# Reading a nanobody interface on a bacterial DUF1573 protein

The target is a bacterial DUF1573 domain-containing protein, or possibly one domain of it: MKTLLTIVLAALLAAPIQFDKTVHDFGEISTKAGKQTCTFTVTNDSDEDLSIFAVVPSCGCTDVVWPRETIAPGKTGKITATYSNDEGVGTFDKTLTVYTSAQKKPIILHLKGSVTKNAK

The starting binder is a nanobody of 115 residues: EVQLVESGGGLVQTGDSLRLSCAASGSTSRVYEMAWFRQAPGKQRELVARVNMNHSPYYADFAKVRFTISRDTAKQTVYLQMSSLRPEDTAVYYCAVFSEHDAYWGQGTQVTVSS

Predicted structure:
């Protein structure tokens, strides 16, 4: 039942591509926890092959990997981002600007979190 | 705002080499990528190679052995050295710059490789 509703809802959006999420929140992390990695999954909802031309992070503190091959209609790709966690205590909101063949306007993804010395 | 001008394309024979140049004018953000793409008639635009400030160059599988991307940051110029050219390399080659805020594409330079 929820699966059928999900399929119908996706078709009603009529967007050429869909992300599983556009914000990843790491929550509270320790200064000693090291690098933090997350994945954004993109689905090609169009009838043409999808290329990801580039993913540009807002700073060098974020490393990013994305598929270089085209993504066929109905298939998915993964954008993997790693936050360095070497900026010290505080909140962060890092962006990824995703350029694709599917649309002129880029998609903005976010990596958020709060770094503390005592991650309780 | 950035303008990109490609040069160095032309008609060559199988086995020849070409060096493509892309000169950028204007300013970009500190974090950006420069890349070469190509588009053959009736095909989608595909990545050839990319380079940024912080990472080793990246190449498509067909380009790994035969092509080299390089940049001169002081001149805001990216190069594509193409060796051992084949007819399947025939395409319009586009320079691109991707920044945090915008993407810029050149007009393209034609490369034609005859047998």
């Amino acid at each position: 039942m929820k699966t059928l509703l999900t399929i119908v809802l996706a078709a009603l959006l009529a967007a050429p591509i869909q992300f599983d999420k556009t914000v990843h929140d790491f929550g509270e992390i320790s200064t000693k926890a090291g690098k933090q990695t997350c994945t954004f999954t993109v689905t090609n909802d169009s009838d043409e092959d999808l290329s990801i031309f580039a993913v540009v992070p807002s700073c060098g503190c974020t490393d990013v990997v994305w598929p270089r091959e085209t993504i066929a209609p109905g298939k998915t790709g993964k954008i993997t981002a790693t936050y360095s966690n070497d900026e010290g205590v505080g909140t962060f909101d890092k962006t990824l600007t995703v350029y694709t063949s599917a649309q002129k306007k880029p998609i903005i993804l976010h990596l958020k979190g709060s770094v503390t010395k005592n991650a309780k | 705002e950035v303008q990109l001008v490609e040069s160095g394309g032309g008609l060559v024979q199988t086995g020849d080499s070409l060096r493509l140049s892309c000169a950028a004018s204007g300013s970009t953000s500190r974090v950006y990528e420069m890349a070469w793409f190509r588009q053959a008639p009736g095909k989608q635009r595909e990545l050839v190679a990319r380079v940024n400030m912080n990472h080793s160059p990246y190449y498509a599988d067909f380009a790994k052995v035969r092509f080299t991307i390089s940049r001169d940051t002081a001149k805001q110029t990216v190069y594509l050295q193409m060796s051992s050219l084949r007819p399947e390399d025939t395409a319009v080659y586009y320079c691109a710059v991707f920044s945090e805020h915008d993407a810029y594409w050149g007009q393209g330079t034609q490369v034609t490789v005859s047998s």

The site spans target strands carrying Phe53, Ala54, Thr97 and Tyr99, and loops carrying Trp66 and Arg68. The binder's CDR3 loop lies against the strands, CDR2 meets Trp66 and Arg68, and framework residues Phe37 and Trp105 rest on target Phe53.

Every structure and binding outcome here is computed rather than measured. Residues are numbered sequentially along each chain, without an antibody numbering scheme. Each candidate edits the working design, the best binder so far, and is compared with it.

## CDR1 and the neighbouring loops

Q: For predicted binding, is Glu33Val an upgrade or a downgrade?

A: Neither; it is a sideways move, and Glu33 stays. In CDR1, the glutamate only grazes target Val55 and Trp66. Valine settles against target Ala54 and Trp66, but binder Tyr58 loses its hydrogen bond to target Arg68, which may offset the gain.

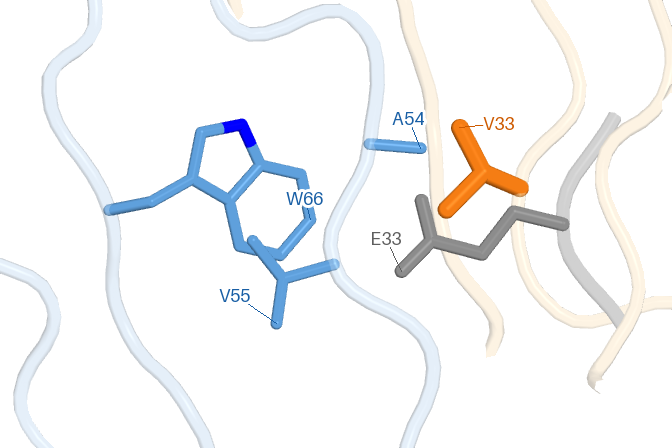
Glu33Val, with the old side chain in gray, the new one in orange, and target Ala54, Val55 and Trp66 in blue. These views use one predicted model apiece and draw its polar contacts as dashes; a bond that most other predictions lack is treated as absent in the text.

Q: Would adopting Asn52Arg, Ser99Thr and Glu100Val together improve the working design?

A: Yes, an improvement is predicted, and all three carry forward. In CDR2, Arg52 lies against target Trp66, where asparagine has no lasting contact. In CDR3, positions 99 and 100 keep their backbone hydrogen bonds to target Tyr99 and Thr97, respectively, while Val100 gives up glutamate's contact with target Ser58. Arginine's flat, charged tip suits an aromatic ring, but no single edit can take the credit.

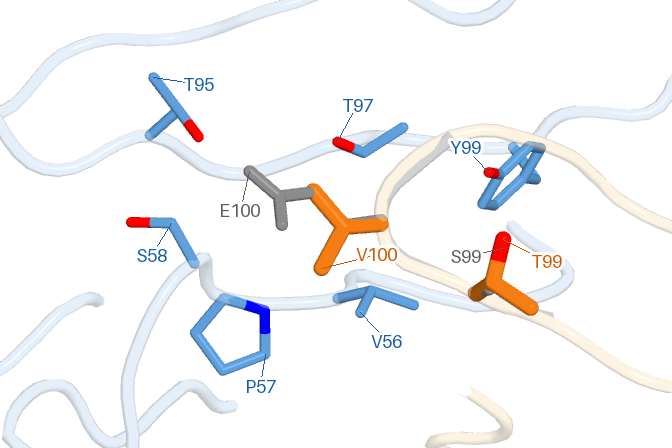
Glu100Val and Ser99Thr, with target residues including Val56, Ser58, Thr97 and Tyr99.

Q: How does Glu33Lys rate: helpful, harmful or neutral?

A: It hurts predicted binding severely and is dropped. Glu33 skims target Phe53, Ala54 and Trp66, whereas the lysine candidate cannot be placed reliably on the target. A long, positive side chain may be unwelcome between this hydrophobic patch and the binder's arginines at 50 and 52.

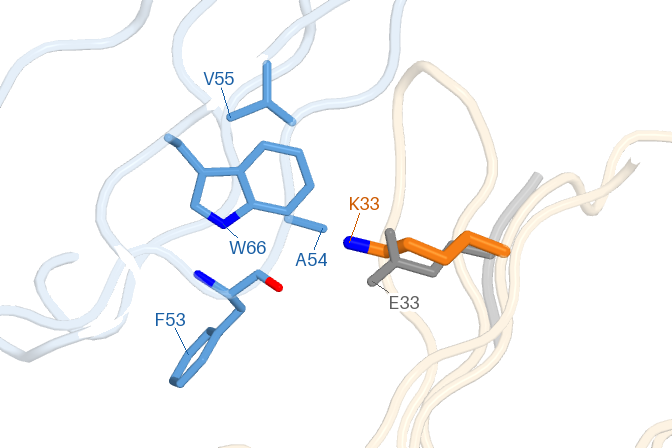
Glu33Lys laid onto the earlier design's pose, beside target Phe53, Ala54, Val55 and Trp66.

Q: Can a candidate with Arg50Thr, Thr99Arg and Asp102Asn out-bind the working design?

A: No, it ties in the prediction and is set aside. In CDR2, position 50 trades packing against target Trp66 for a faint touch on Arg68, and binder Glu33 gains a salt bridge to that arginine. Both edited CDR3 positions keep their backbone hydrogen bonds to target Tyr99. The loss and gain may cancel.

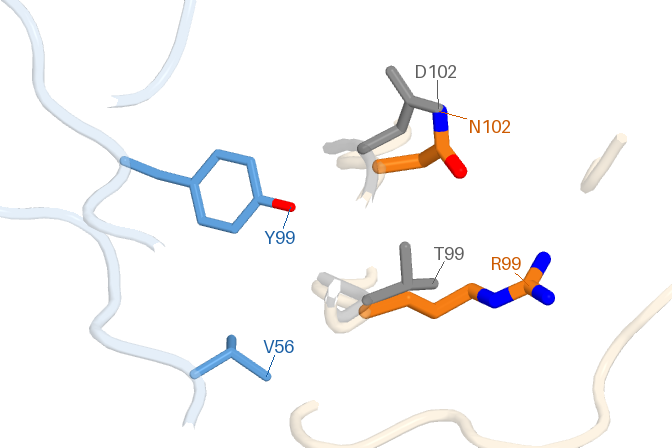
Thr99Arg and Asp102Asn near target Val56 and Tyr99.

Q: Do Glu33Ala, Arg52Lys and Asp102Tyr together tend to improve or spoil binding?

A: They are predicted to spoil it, and none is kept. Ala33 loses glutamate's light contacts, and Lys52 leaves target Trp66 and merely brushes Val64. Tyr102 retains the backbone bond to target Tyr99. Binder His55 loses a hydrogen bond to target Asp63, while binder Gln44 gains one to target Glu48. Thinner coverage of Trp66 is a plausible cause, though the edits cannot be separated.

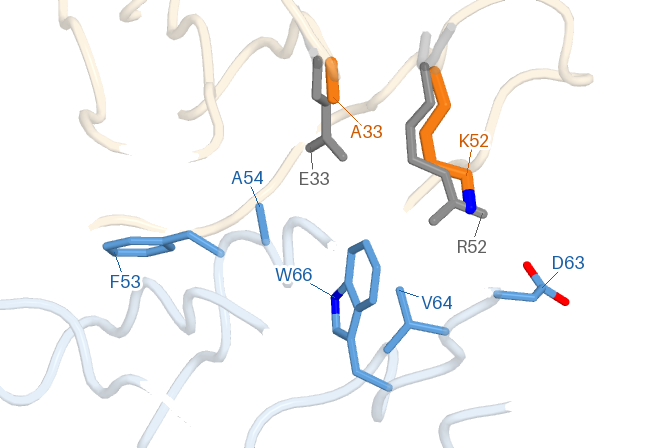
Arg52Lys and Glu33Ala, with target Phe53, Ala54, Asp63, Val64 and Trp66.

Q: Is the combination of Tyr32Asp, Tyr58Phe and Ala103Pro an upgrade or a downgrade?

A: A large predicted downgrade, so the working design stands. Before the edits, Tyr32 rests on target Val56 and Pro57, Tyr58 packs against and hydrogen-bonds to target Arg68, and Ala103 meets target Tyr99. Afterwards, no dependable complex emerges. Aspartate replaces a ring with a charge, phenylalanine lacks the bonding hydroxyl, and proline constrains the backbone; any of these could contribute.

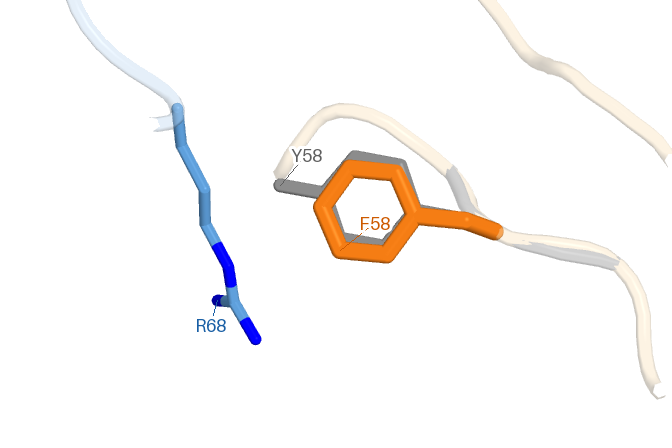
Tyr58Phe laid onto the earlier design's pose, beside target Arg68.

Q: Would switching to the Glu33Leu candidate improve the working design?

A: Yes, modelled binding improves, and Leu33 is kept. Glutamate's glancing contacts with target Phe53, Ala54 and Trp66 give way to packing against Trp66. A nonpolar side chain probably suits this patch. Since valine only ties in the starting design, leucine's reach or its changed neighbours may also matter.

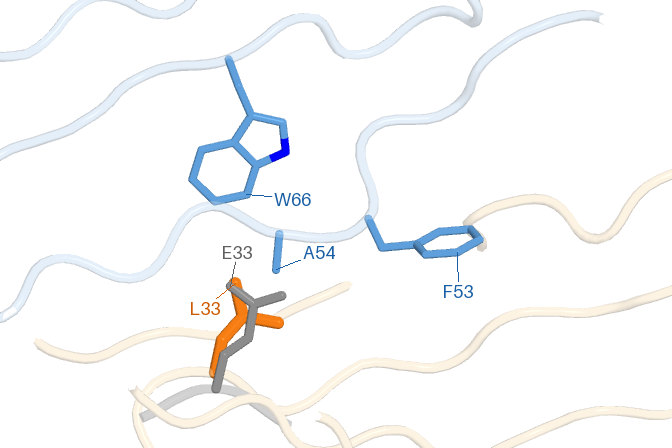
Glu33Leu beside target Phe53, Ala54 and Trp66.

## Along CDR2

Q: How do Arg52Asn, His55Gly and Tyr58Asn rate as a set?

A: Neutral for predicted binding, and they are not adopted. Position 52 loses its packing against target Trp66 and its hydrogen bond to the target Val64 backbone. Position 55 loses its bond to target Asp63, and position 58 now only grazes target Arg68. Binder Val100 gains contact with target Val56, but the contacts do not readily explain a tie.

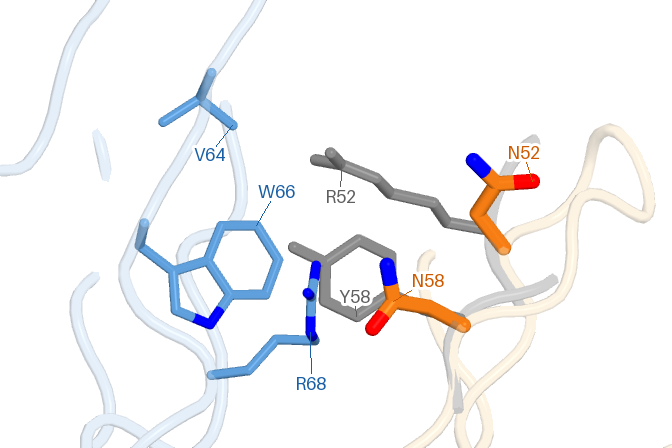
Arg52Asn and Tyr58Asn, with target Val64, Trp66 and Arg68.

Q: Can the Ser56Lys candidate out-bind the working design?

A: No, the prediction is a tie, and Ser56 remains. Neither side chain makes a lasting contact with the target, which probably explains why the added length and charge matter little.

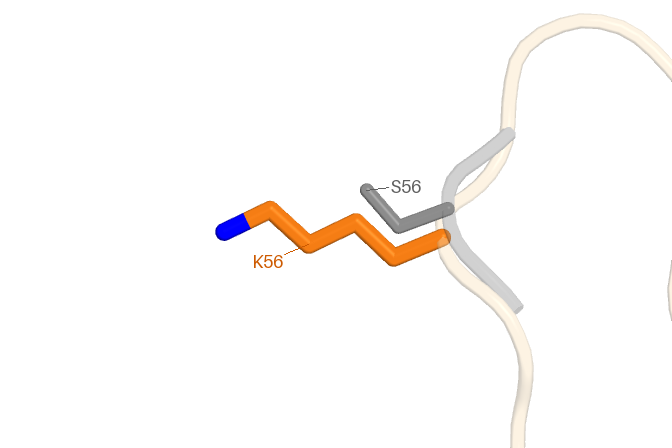
Ser56Lys, with no target residue close enough to be drawn.

## CDR3 at target Phe53 and Tyr99

Q: Does Ala103Val tend to improve or spoil binding?

A: It is expected to spoil it, so Ala103 stays. Both residues sit against target Tyr99, and the contacts alone give no reason. Valine's branched side chain may crowd a space that fits a methyl group.

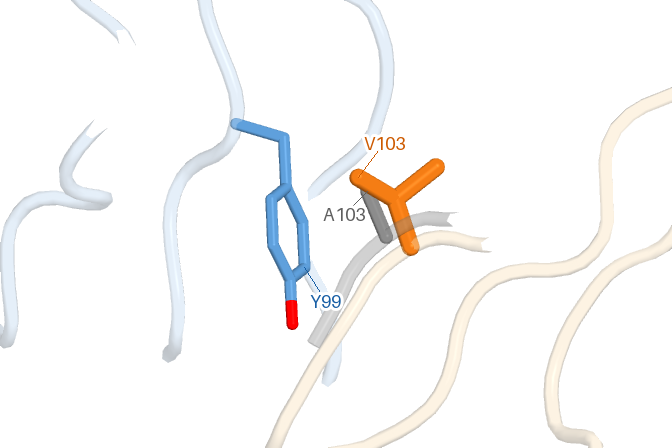
Ala103Val beside target Tyr99.

Q: Is Phe98Val an upgrade or a downgrade?

A: A steep downgrade in computed binding, and it is discarded. Binder Phe98 spans target Phe53, Ala54 and Tyr99, while the valine candidate has no trustworthy placement. Valine is also hydrophobic, but is probably too short to bridge these residues.

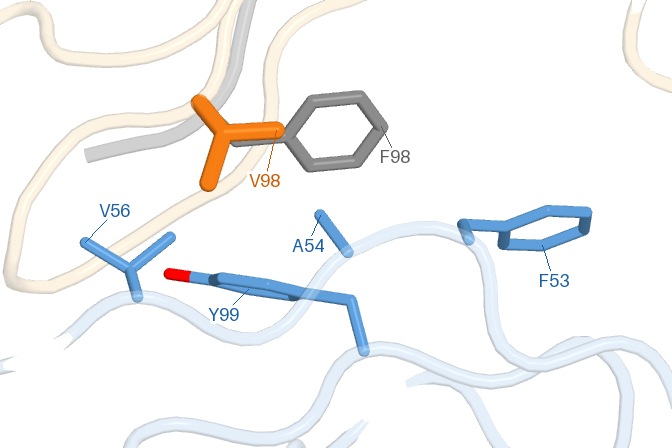
Phe98Val laid onto the earlier design's pose, with target Phe53, Ala54, Val56 and Tyr99.

Q: Would swapping in Phe98Met improve the working design?

A: No, it is a major predicted setback, and Phe98 remains. In place of the ring's contacts with target Phe53, Ala54 and Tyr99, there is no convincing binding arrangement. Methionine is longer than valine but flexible, which suggests that this spot needs a flat, rigid ring as well as hydrophobic bulk.

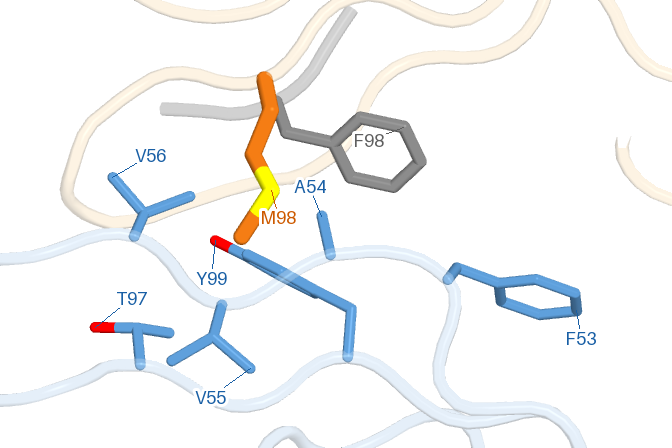
Phe98Met laid onto the earlier design's pose, with target residues including Phe53, Ala54 and Tyr99.

## CDR2 and CDR3 across the site

Q: Does Arg52Glu help, hurt or make no difference?

A: It hurts predicted binding, so Arg52 stays. Arginine covers target Trp66 and hydrogen-bonds to the target Val64 backbone; glutamate holds neither contact. The earlier candidate containing Arg52Asn loses both too and still ties, so the negative charge, perhaps repelled by target Asp63, may be the extra cost.

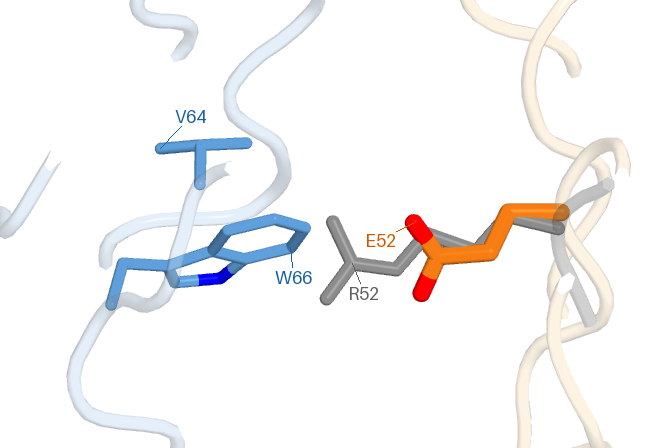
Arg52Glu beside target Val64 and Trp66.

Q: Can the Thr99Phe candidate out-bind the working design?

A: No, it is predicted to fall short, and Thr99 is retained. The backbone bond to target Tyr99 survives, and binder Val100 gains packing against target Val56, so the contacts do not explain the loss. Size alone seems an unlikely cause, since arginine occupies this position in a candidate that ties.

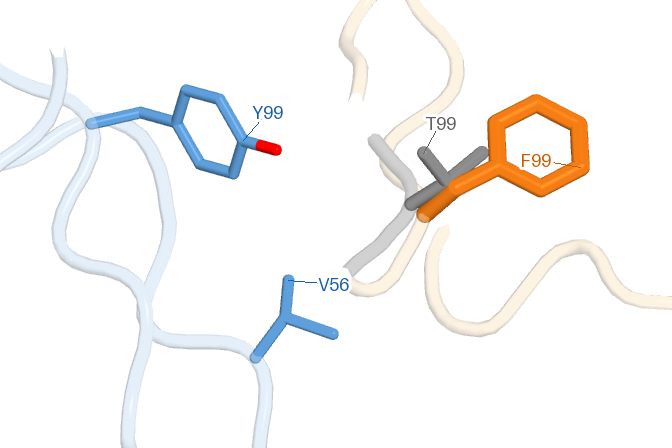
Thr99Phe near target Val56 and Tyr99.

Q: Does Tyr58Glu tend to improve or spoil binding?

A: It is predicted to improve it, and Glu58 joins the working design. Both side chains lie against target Arg68. Glutamate's negative charge plausibly complements that arginine, although no salt bridge between them appears. Elsewhere, binder Leu33 gains packing against target Ala54, and binder Gln44 now touches and hydrogen-bonds to target Ser101, so a small shift in seating may contribute.

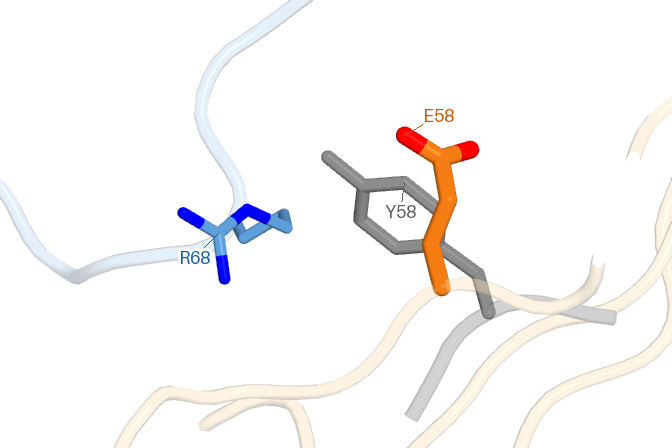
Tyr58Glu beside target Arg68.

## CDR3 along the target strands

Q: Is Val100Leu an upgrade or a downgrade?

A: Neither, by prediction, and Val100 stays. Both residues contact target Val56 and form backbone hydrogen bonds to target Thr97 and Tyr99. Leucine also reaches target Ser58 without evident benefit, suggesting that the backbone matters more here than extra reach.

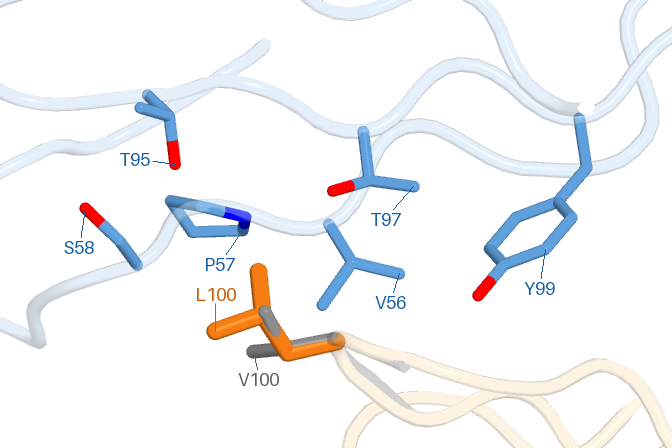
Val100Leu, with target residues including Val56, Ser58, Thr97 and Tyr99.

Q: Would taking up Phe98Tyr improve the working design?

A: No, it is a setback in modelled binding and is dropped. Tyrosine preserves the ring contacts with target Phe53, Ala54 and Tyr99. However, binder Gln44 loses its hold on target Ser101 and its hydrogen bond to the target Asp49 backbone, bonding to target Glu48 instead. The added hydroxyl may fit poorly in this nonpolar spot and nudge the binder.

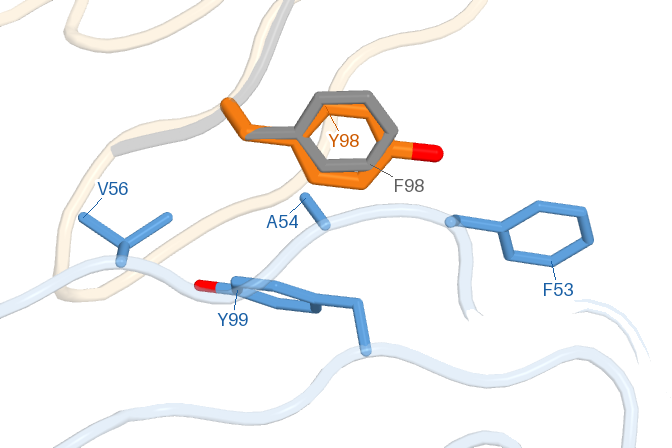
Phe98Tyr among target Phe53, Ala54, Val56 and Tyr99.

Q: How does Asp102Lys rate: helpful, harmful or neutral?

A: Neutral in the prediction, so Asp102 remains. Both residues hydrogen-bond to target Tyr99 through the backbone, which is probably why reversing the side chain's charge has little effect.

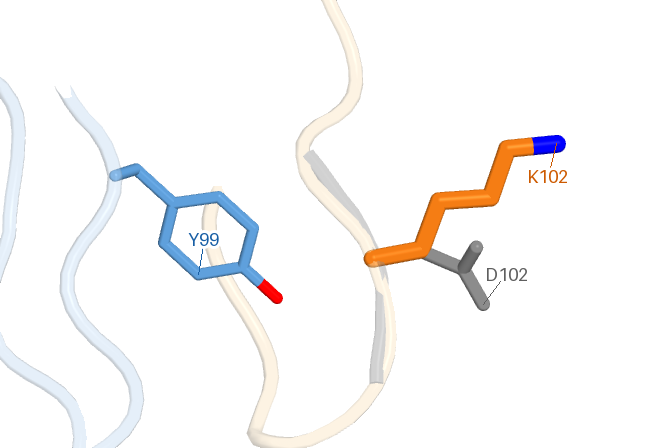
Asp102Lys beside target Tyr99.

## The whole interface

The best design overall carries Glu33Leu, Asn52Arg, Tyr58Glu, Ser99Thr and Glu100Val, and is predicted to bind far better than the starting nanobody.

Its sequence is: EVQLVESGGGLVQTGDSLRLSCAASGSTSRVYLMAWFRQAPGKQRELVARVRMNHSPEYADFAKVRFTISRDTAKQTVYLQMSSLRPEDTAVYYCAVFTVHDAYWGQGTQVTVSS

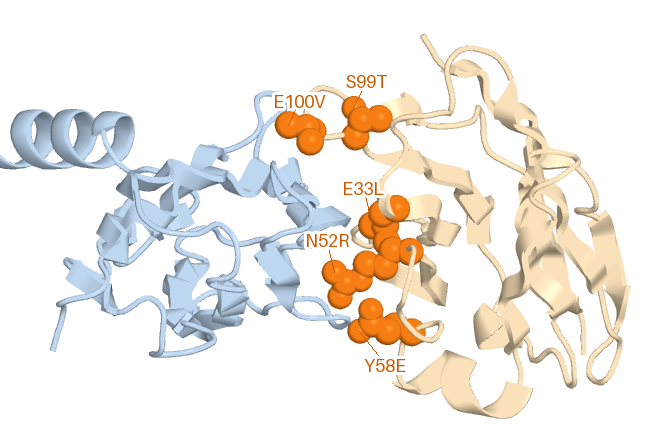
The final complex, with the target in pale blue, the binder in pale orange, and side chains that differ from the start as orange spheres.

On the target's strands, the predictions favor phenylalanine at binder position 98, spanning target Phe53, Ala54 and Tyr99, and a small alanine at 103. Binder positions 99, 100 and 102 bond through their backbones and allow some side-chain variety. Binder Tyr32 covers target Val56 and Pro57, though its contribution is never isolated.

Around the target's Trp66 and Arg68, the predictions favor a nonpolar leucine at binder position 33 and an acidic glutamate at 58. Arginine fits at 52, but may not be essential. The unedited framework adds support, with Phe37 and Trp105 on target Phe53 and Asp61 forming a salt bridge to target Arg68.

The predictions argue against lysine at binder position 33, glutamate at 52, phenylalanine at 99 and valine at 103. They also disfavor every replacement tried for Phe98, especially those that remove its ring.